User: The target is putative ComF operon protein 2 from Aneurinibacillus, possibly just one domain of it: MKMVNVLEEIAWEVLNEHWDHLDLLCKCEQCKGDVYALMMNALPPRYVTTDAGRVFIKVEFMNEQSLTNVLCQLAKAAEIVAVKPSHPLPNPDLPTVVE

The starting design is a 94-residue minibinder: SREKLRRILRLRRFLEDIAKDLIRIFVRMGPEEVIEVAEEAVDYIDDDDMPDVREFFEEVVEFLEENRDGLSEEEFEEFLEELIEEIIERALNR

Computed backbone of the complex, before any changes:
Amino acid sequence: MKMVNVLEEIAWEVLNEHWDHLDLLCKCEQCKGDVYALMMNALPPRYVTTDAGRVFIKVEFMNEQSLTNVLCQLAKAAEIVAVKPSHPLPNPDLPTVVE
Amino acid sequence: SREKLRRILRLRRFLEDIAKDLIRIFVRMGPEEVIEVAEEAVDYIDDDDMPDVREFFEEVVEFLEENRDGLSEEEFEEFLEELIEEIIERALNR
């Protein structure tokens, strides 16, 4: 039996759809992973064991209210990472001074 | 409009992704299981909510009910691709 959390696929797709438009100082893979992890931790999981179950959850998330909640968690996660990235900012465009 | 095009692009991605799931069900379980899944999806979706998605599943049921005897995976995949294009074209013209 293979159990999957369908929100992993849904949240990843939503993140990628909006990634270029997010207002972050750093868009490296670590920051993207941090945003994704925060989204996933804020979204109730939807575990299924069948391809049919995957279909039904994906249909649910075409609903505008369900999608809006995912977008809300993306925005909150992006704000957290923008304020406190987990690595120093490498920046020829934004000089990183000491501290 | 930009908003309309964005919504249509999302619909296309969704239908393409669903089509992959339906093809896996077709291959692993057969066309009868695809019919059951599509019928349940139709029952879940109100006409006033996501009419293009509901139409997609309705057309899948109709096609398989008429054509499943001897249907290959390739023929089913071709049908899904054509159906998605048809739905997207109608959405653009709406």

How does it sit?

Advisor: All structures and outcomes here are computed, and none has been tested experimentally. The binder's first helix lays F14, I18 and I25 along a target helix bearing A52, V55, K58, V59 and M62. Binder V37, E40, Y44, I45, M50 and F57 cover more of that face. Around it, binder arginines pair with target E17 and D51, and binder aspartates with target R54 and K58.

User: Binder R7 only grazes target E64. Verdict on R7K?

Advisor: Neutral, as predicted. The lysine finds no lasting partner, but there is probably little to lose. The parent sequence, meaning the best design so far, stays the same.

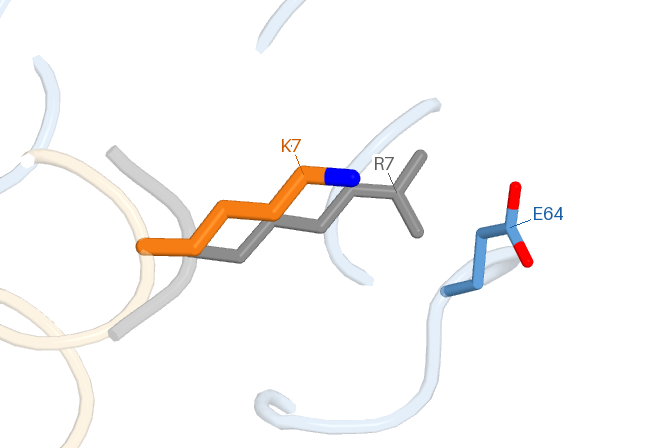
R7K beside target E64, with the old side chain gray, the new one orange and target residues blue. The close-ups each come from a single predicted structure, whose polar contacts are dashed; some don't hold up in repeat predictions, and the text doesn't count them.

User: Binder D17 pairs with target K58 but lies near the acidic E9, and binder I25 rests on target D51 and A52. After D17A/I25E, does the binder bind more or less avidly?

Advisor: Less avidly, the model suggests, and the pose shifts. The alanine hardly reaches K58, while the glutamate puts negative charge beside target D51. Either the lost salt bridge or the new repulsion could be responsible.

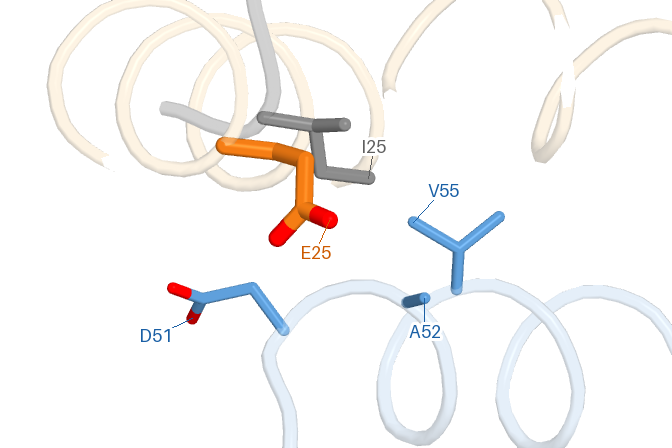
I25E with target D51, A52 and V55.

User: Besides R7 at the edge, binder R28 pairs with target D51 and binder E40 lies against target F56. What's the effect of R7D/R28K/E40N?

Advisor: Neutral, by prediction. Binder D7 has no steady contact, and binder R13 loses its salt bridge to target E17. However, lysine still pairs with D51 and asparagine still meets F56, which may be why little changes.

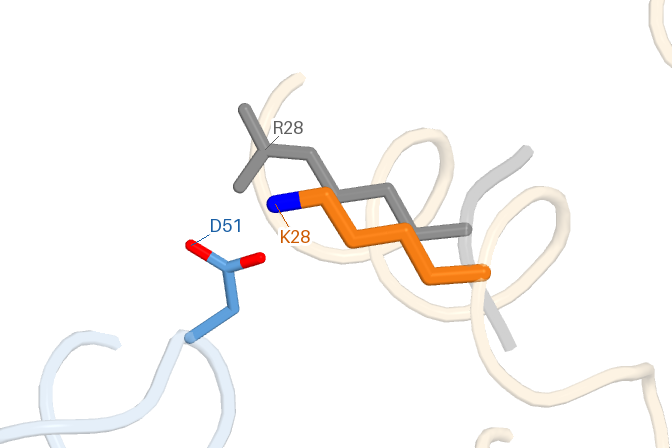
R28K with target D51.

User: Binder R10 pairs with target E17 and touches L67, while binder L80 has no steady target contact. In what direction, if any, would R10M/L80F move binding?

Advisor: Upward, in the prediction, so this becomes the parent sequence. Methionine nestles among target E13, V14, E17 and H18. Binder L9 gains target E17, and binder L15 gains target M62. Binder F14 trades target K58 and V59 for F61, and binder D17 loses its salt bridge. Broader nonpolar packing plausibly outweighs the lost charge pairs, though F80, still off the interface, may contribute indirectly.

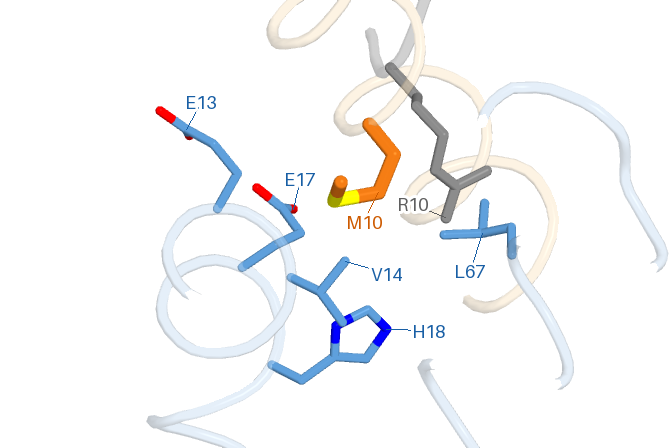
R10M with target E13, V14, E17, H18 and L67.

User: Binder L9 now touches target E17, binder F14 touches target F61 and M62, and binder E40 remains on target F56. With L9K/F14L/E40D, is binding tightened or loosened?

Advisor: Loosened, by the look of the model. The lysine and aspartate keep their predecessors' partners, but leucine reaches only M62, and binder M10 loses target H18. Losing the large ring may matter, although it isn't tested alone.

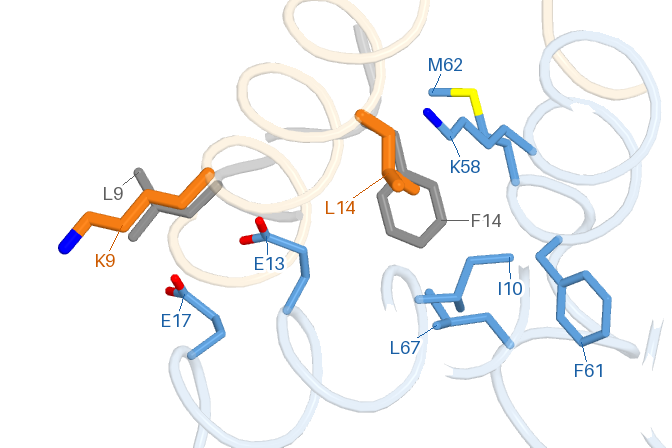
F14L and L9K with target I10, E13, E17, K58, F61, M62 and L67.

User: Alongside F14, binder L22 touches target V55 and binder D49 hydrogen-bonds to target N63. Assume F14W/L22K/D49H were introduced. Is binding predicted to drop?

Advisor: Yes, sharply. No reliable pose emerges, so the new contacts are unknown. A bulkier ring might not fit, and lysine would bring charge against a nonpolar valine, but both explanations are guesses.

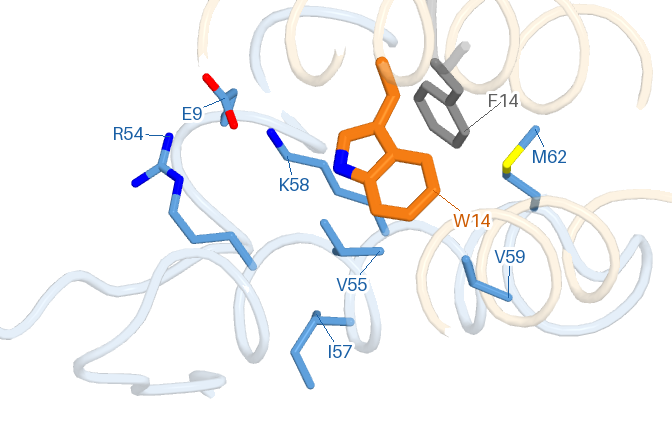
F14W laid onto the parent's pose, with target E9, R54, V55, I57, K58, V59 and M62.

User: Binder E77, on the fourth helix, makes no lasting contact with the target. Verdict on E77I?

Advisor: Detrimental, according to the prediction. Isoleucine makes none either. Binder Y44 gains target E60 and binder M10 loses target H18, but the contacts don't really explain the decline.

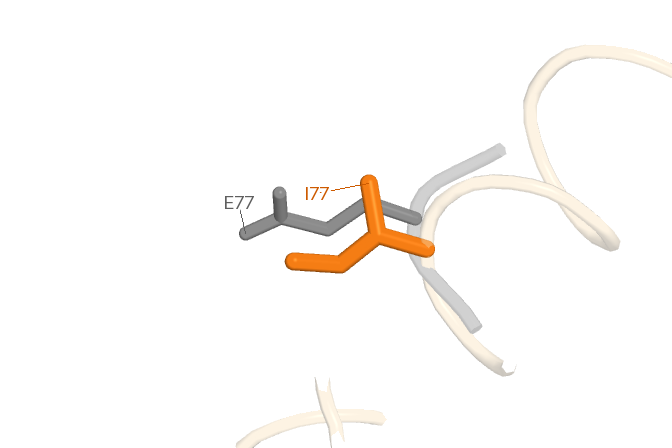
E77I, with no target residue close enough to draw.

User: In this parent sequence, binder R7 hydrogen-bonds to target T68, while binder E16 and V60 have no steady target partners. After R7K/E16K/V60I, is binding more or less avid?

Advisor: More avid, the model indicates, and all three edits carry forward. Binder K7 forms a salt bridge with target E64, while K16 and I60 stay off the interface. Binder D17 regains its bridge to target K58 and binder R13 picks up target N16, although binder M10 loses target H18 and binder D21 nears target E9. The bridges may help, but R7K alone was neutral on the starting design, so it cannot simply take the credit.

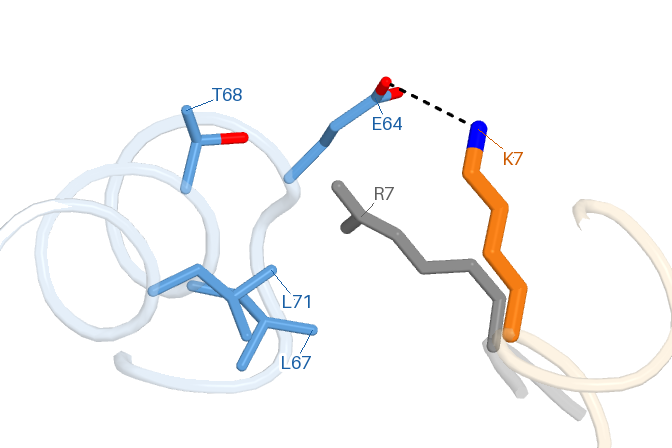
R7K with target E64, L67, T68 and L71.

User: Binder D21 pairs with target R54 and K58, touches V55, and sits near the acidic E9 and D51. What's the effect of D21E?

Advisor: Strongly negative, as modelled. Glutamate keeps all the same partners, yet binder R6 loses target H21, binder M10 loses target E13 and V14, and binder E3 approaches the like-charged target E64. Perhaps the extra methylene nudges the helix, disturbing packing several turns away.

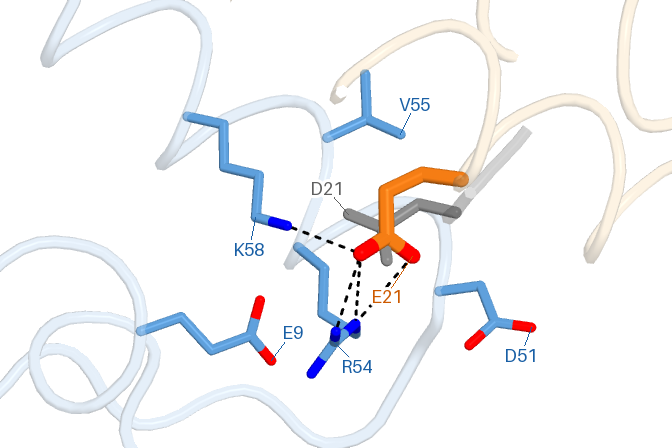
D21E with target E9, D51, R54, V55 and K58.

User: Binder I18 lies on target V55 and K58, binder E40 on target F56, and binder D49 bonds to target N63. Which way, if any, would I18V/E40G/D49G move binding?

Advisor: Downward, by prediction. Valine keeps both partners, but G40 scarcely meets F56 and G49 loses the hydrogen bond. Trimming three side chains probably thins the interface, and glycine may also destabilize the second helix.

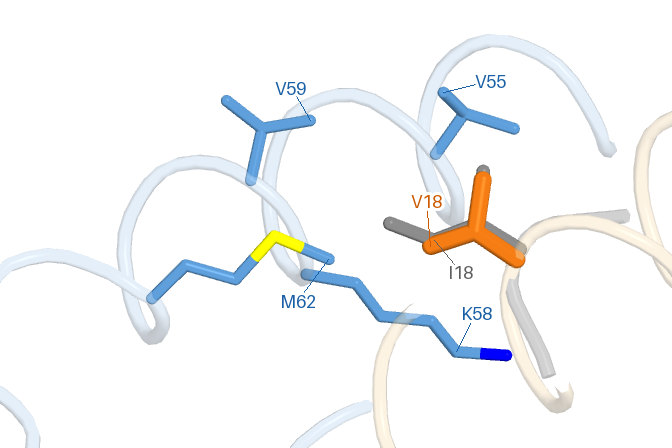
I18V with target V55, K58, V59 and M62.

User: Binder V27 is on the first helix, with no steady target contact. With V27S, is binding tightened or loosened?

Advisor: Seemingly neither, in the model. Serine doesn't engage the target either, which likely explains the tolerance.

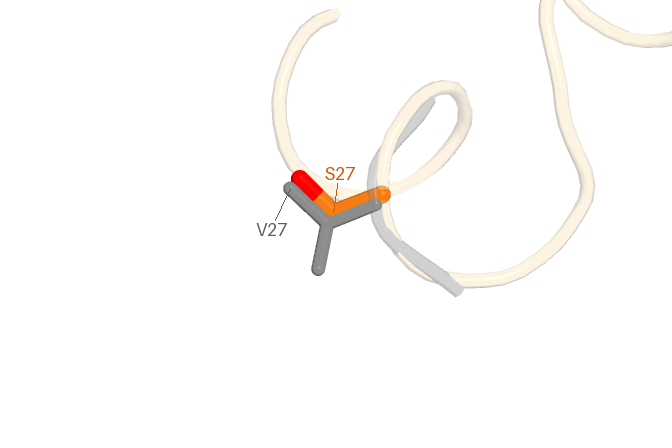
V27S, with no target residue near enough to draw.

User: Binder R6 rests on target H21, binder I25 on target D51 and A52, and binder E40 on target F56. Assume R6K/I25L/E40Q were introduced. Is binding predicted to drop?

Advisor: Yes, by a lot. Glutamine keeps F56, but lysine lets go of H21 and leucine loses A52, which binder V37 picks up. Binder M10, R13 and L15 each lose a contact too. These conservative swaps may together unseat the first helix at both ends.

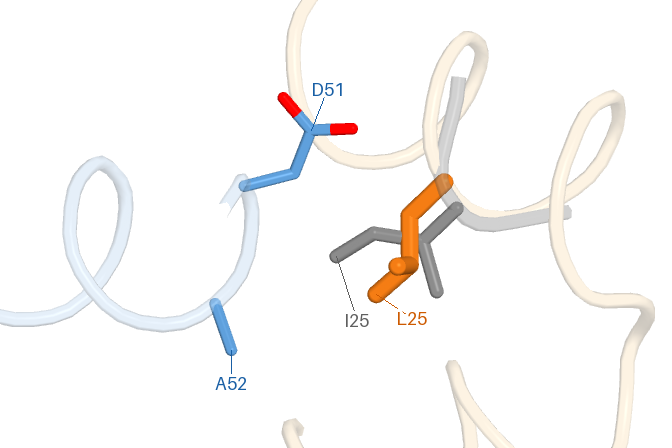
I25L with target D51 and A52.

User: Binder L15 touches target M62, and binder R28 pairs with target D51. Verdict on L15M/R28K?

Advisor: Very detrimental, the prediction says. Methionine leaves M62 and lysine only brushes D51. Binder M10 loses target E13 and E17, and binder R13 loses its bridge to target E13. R28K kept its bridge in an earlier, neutral design, so L15M or the changed background may be the difference.

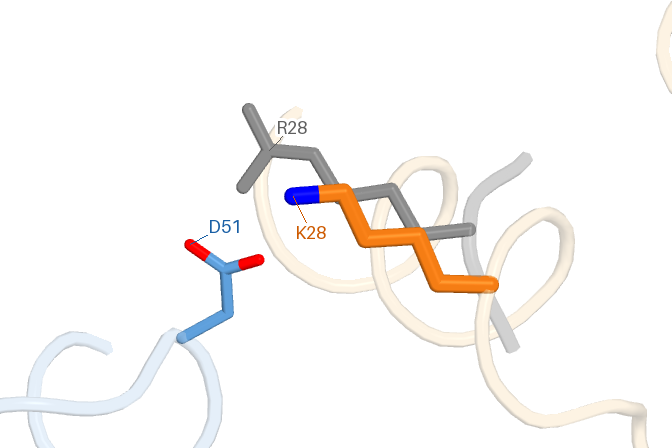
R28K beside target D51.

User: Binder F14 now contacts target M62, and binder F57 covers target V55 and V59. After F14Y/F57L, is binding more or less avid?

Advisor: Much less avid, as computed. Tyrosine keeps M62 and adds target L67, but leucine loses V55 and barely reaches V59. Despite a few gains elsewhere, binder R6 and M10 shed contacts. A gap over the valines or a poorly accommodated hydroxyl could be the cause.

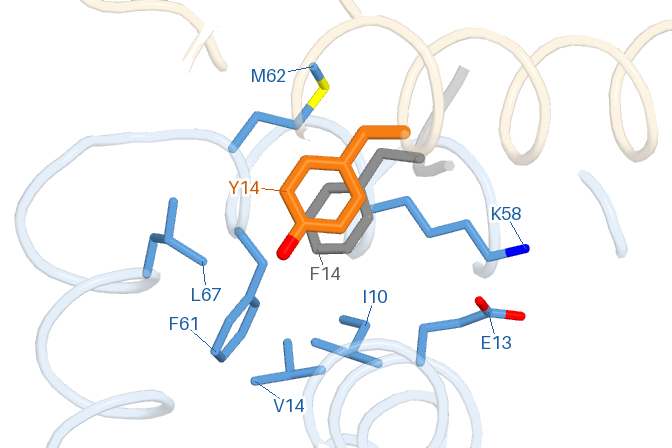
F14Y with target I10, E13, V14, K58, F61, M62 and L67.

User: Binder D17 bridges to target K58, with target E9 and E13 nearby. What's the effect of D17S?

Advisor: Positive, by prediction, and it joins the parent sequence. Serine still lies against K58 and hydrogen-bonds to it. It probably relieves repulsion from the two glutamates while keeping a polar link that the earlier alanine could not make.

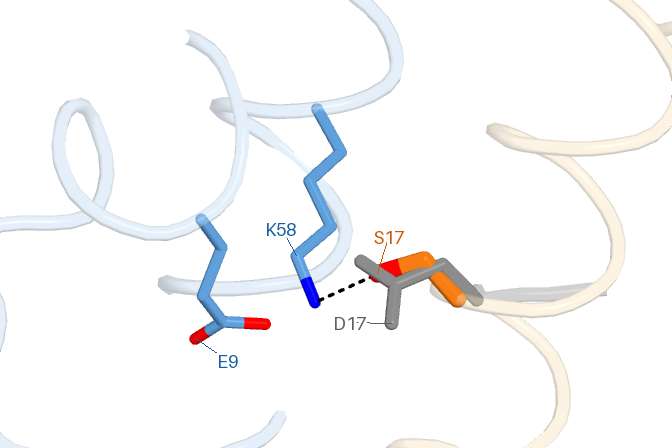
D17S with target E9 and K58.

User: Binder E40 still leans on target F56. In what direction, if any, would E40Y move binding?

Advisor: No direction; predicted binding stays put, as does the parent sequence. Tyrosine also lies against F56, and its ring apparently adds little there.

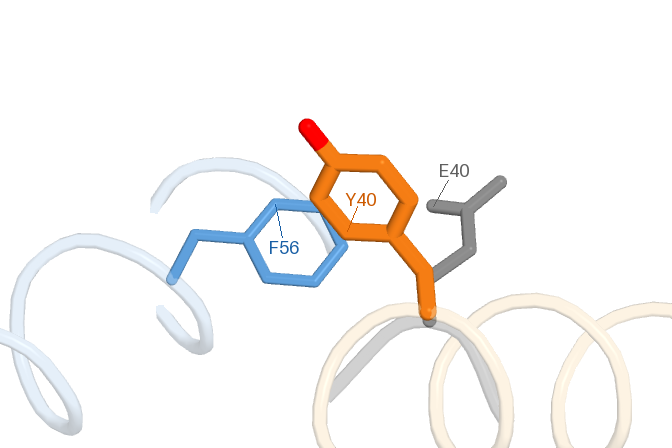
E40Y with target F56.

User: Binder R6 touches target H18 and H21, binder K7 pairs with target E64, and binder S17 bonds to target K58. With R6N/K7E/S17N, is binding tightened or loosened?

Advisor: Loosened, going by the model. Asparagine at 17 hydrogen-bonds to both target E13 and K58, and binder M50 gains target N63. But N6 and E7 lose their partners, and binder L9 leaves target E17. Those losses likely outweigh the gains.

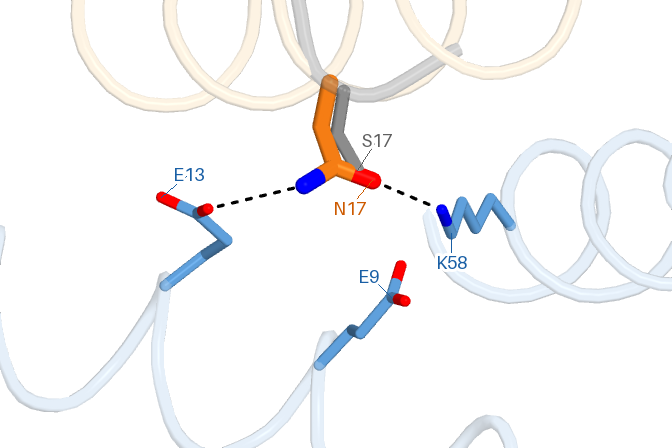
S17N with target E9, E13 and K58.

User: Which design is best overall?

Advisor: The one carrying R7K/R10M/E16K/D17S/V60I/L80F. Its predicted binding is far better than the start's, with a confidently modelled interface: SREKLRKILMLRRFLKSIAKDLIRIFVRMGPEEVIEVAEEAVDYIDDDDMPDVREFFEEIVEFLEENRDGLSEEEFEEFFEELIEEIIERALNR

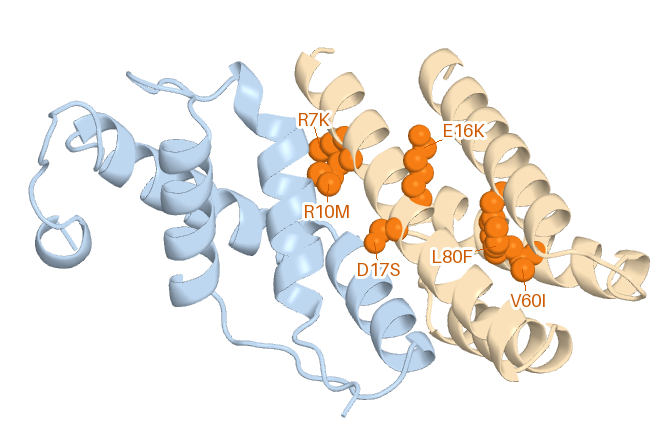
The final complex, target pale blue and binder pale orange, with side chains that differ from the start as orange spheres.

User: So what does this target want from a binder?

Advisor: The predictions favor close nonpolar cover of target A52, V55, V59 and M62 by binder F14, L15, I18, L22, I25 and F57, supported by Y44, I45 and M50. They also favor binder M10 against target V14 and its neighbors. Most of this evidence comes from combined edits, so individual contributions remain uncertain.

Around that core, the best design places binder K7 by target E64, R13 by target E13 and E17, R24 and R28 by target D51, and R6 against the target's two histidines. Single edits give the clearest guidance: small, neutral serine over aspartate at binder position 17, and aspartate over glutamate at 21, facing target R54 and K58. Binder positions 27 and 40 tolerate some change.

The predictions argue against acids beside the target's acidic residues, reshaping the core side chains, and stripping contacts from the start of the first helix. Even a conservative edit, or one away from the interface like E77I, can lower predicted binding.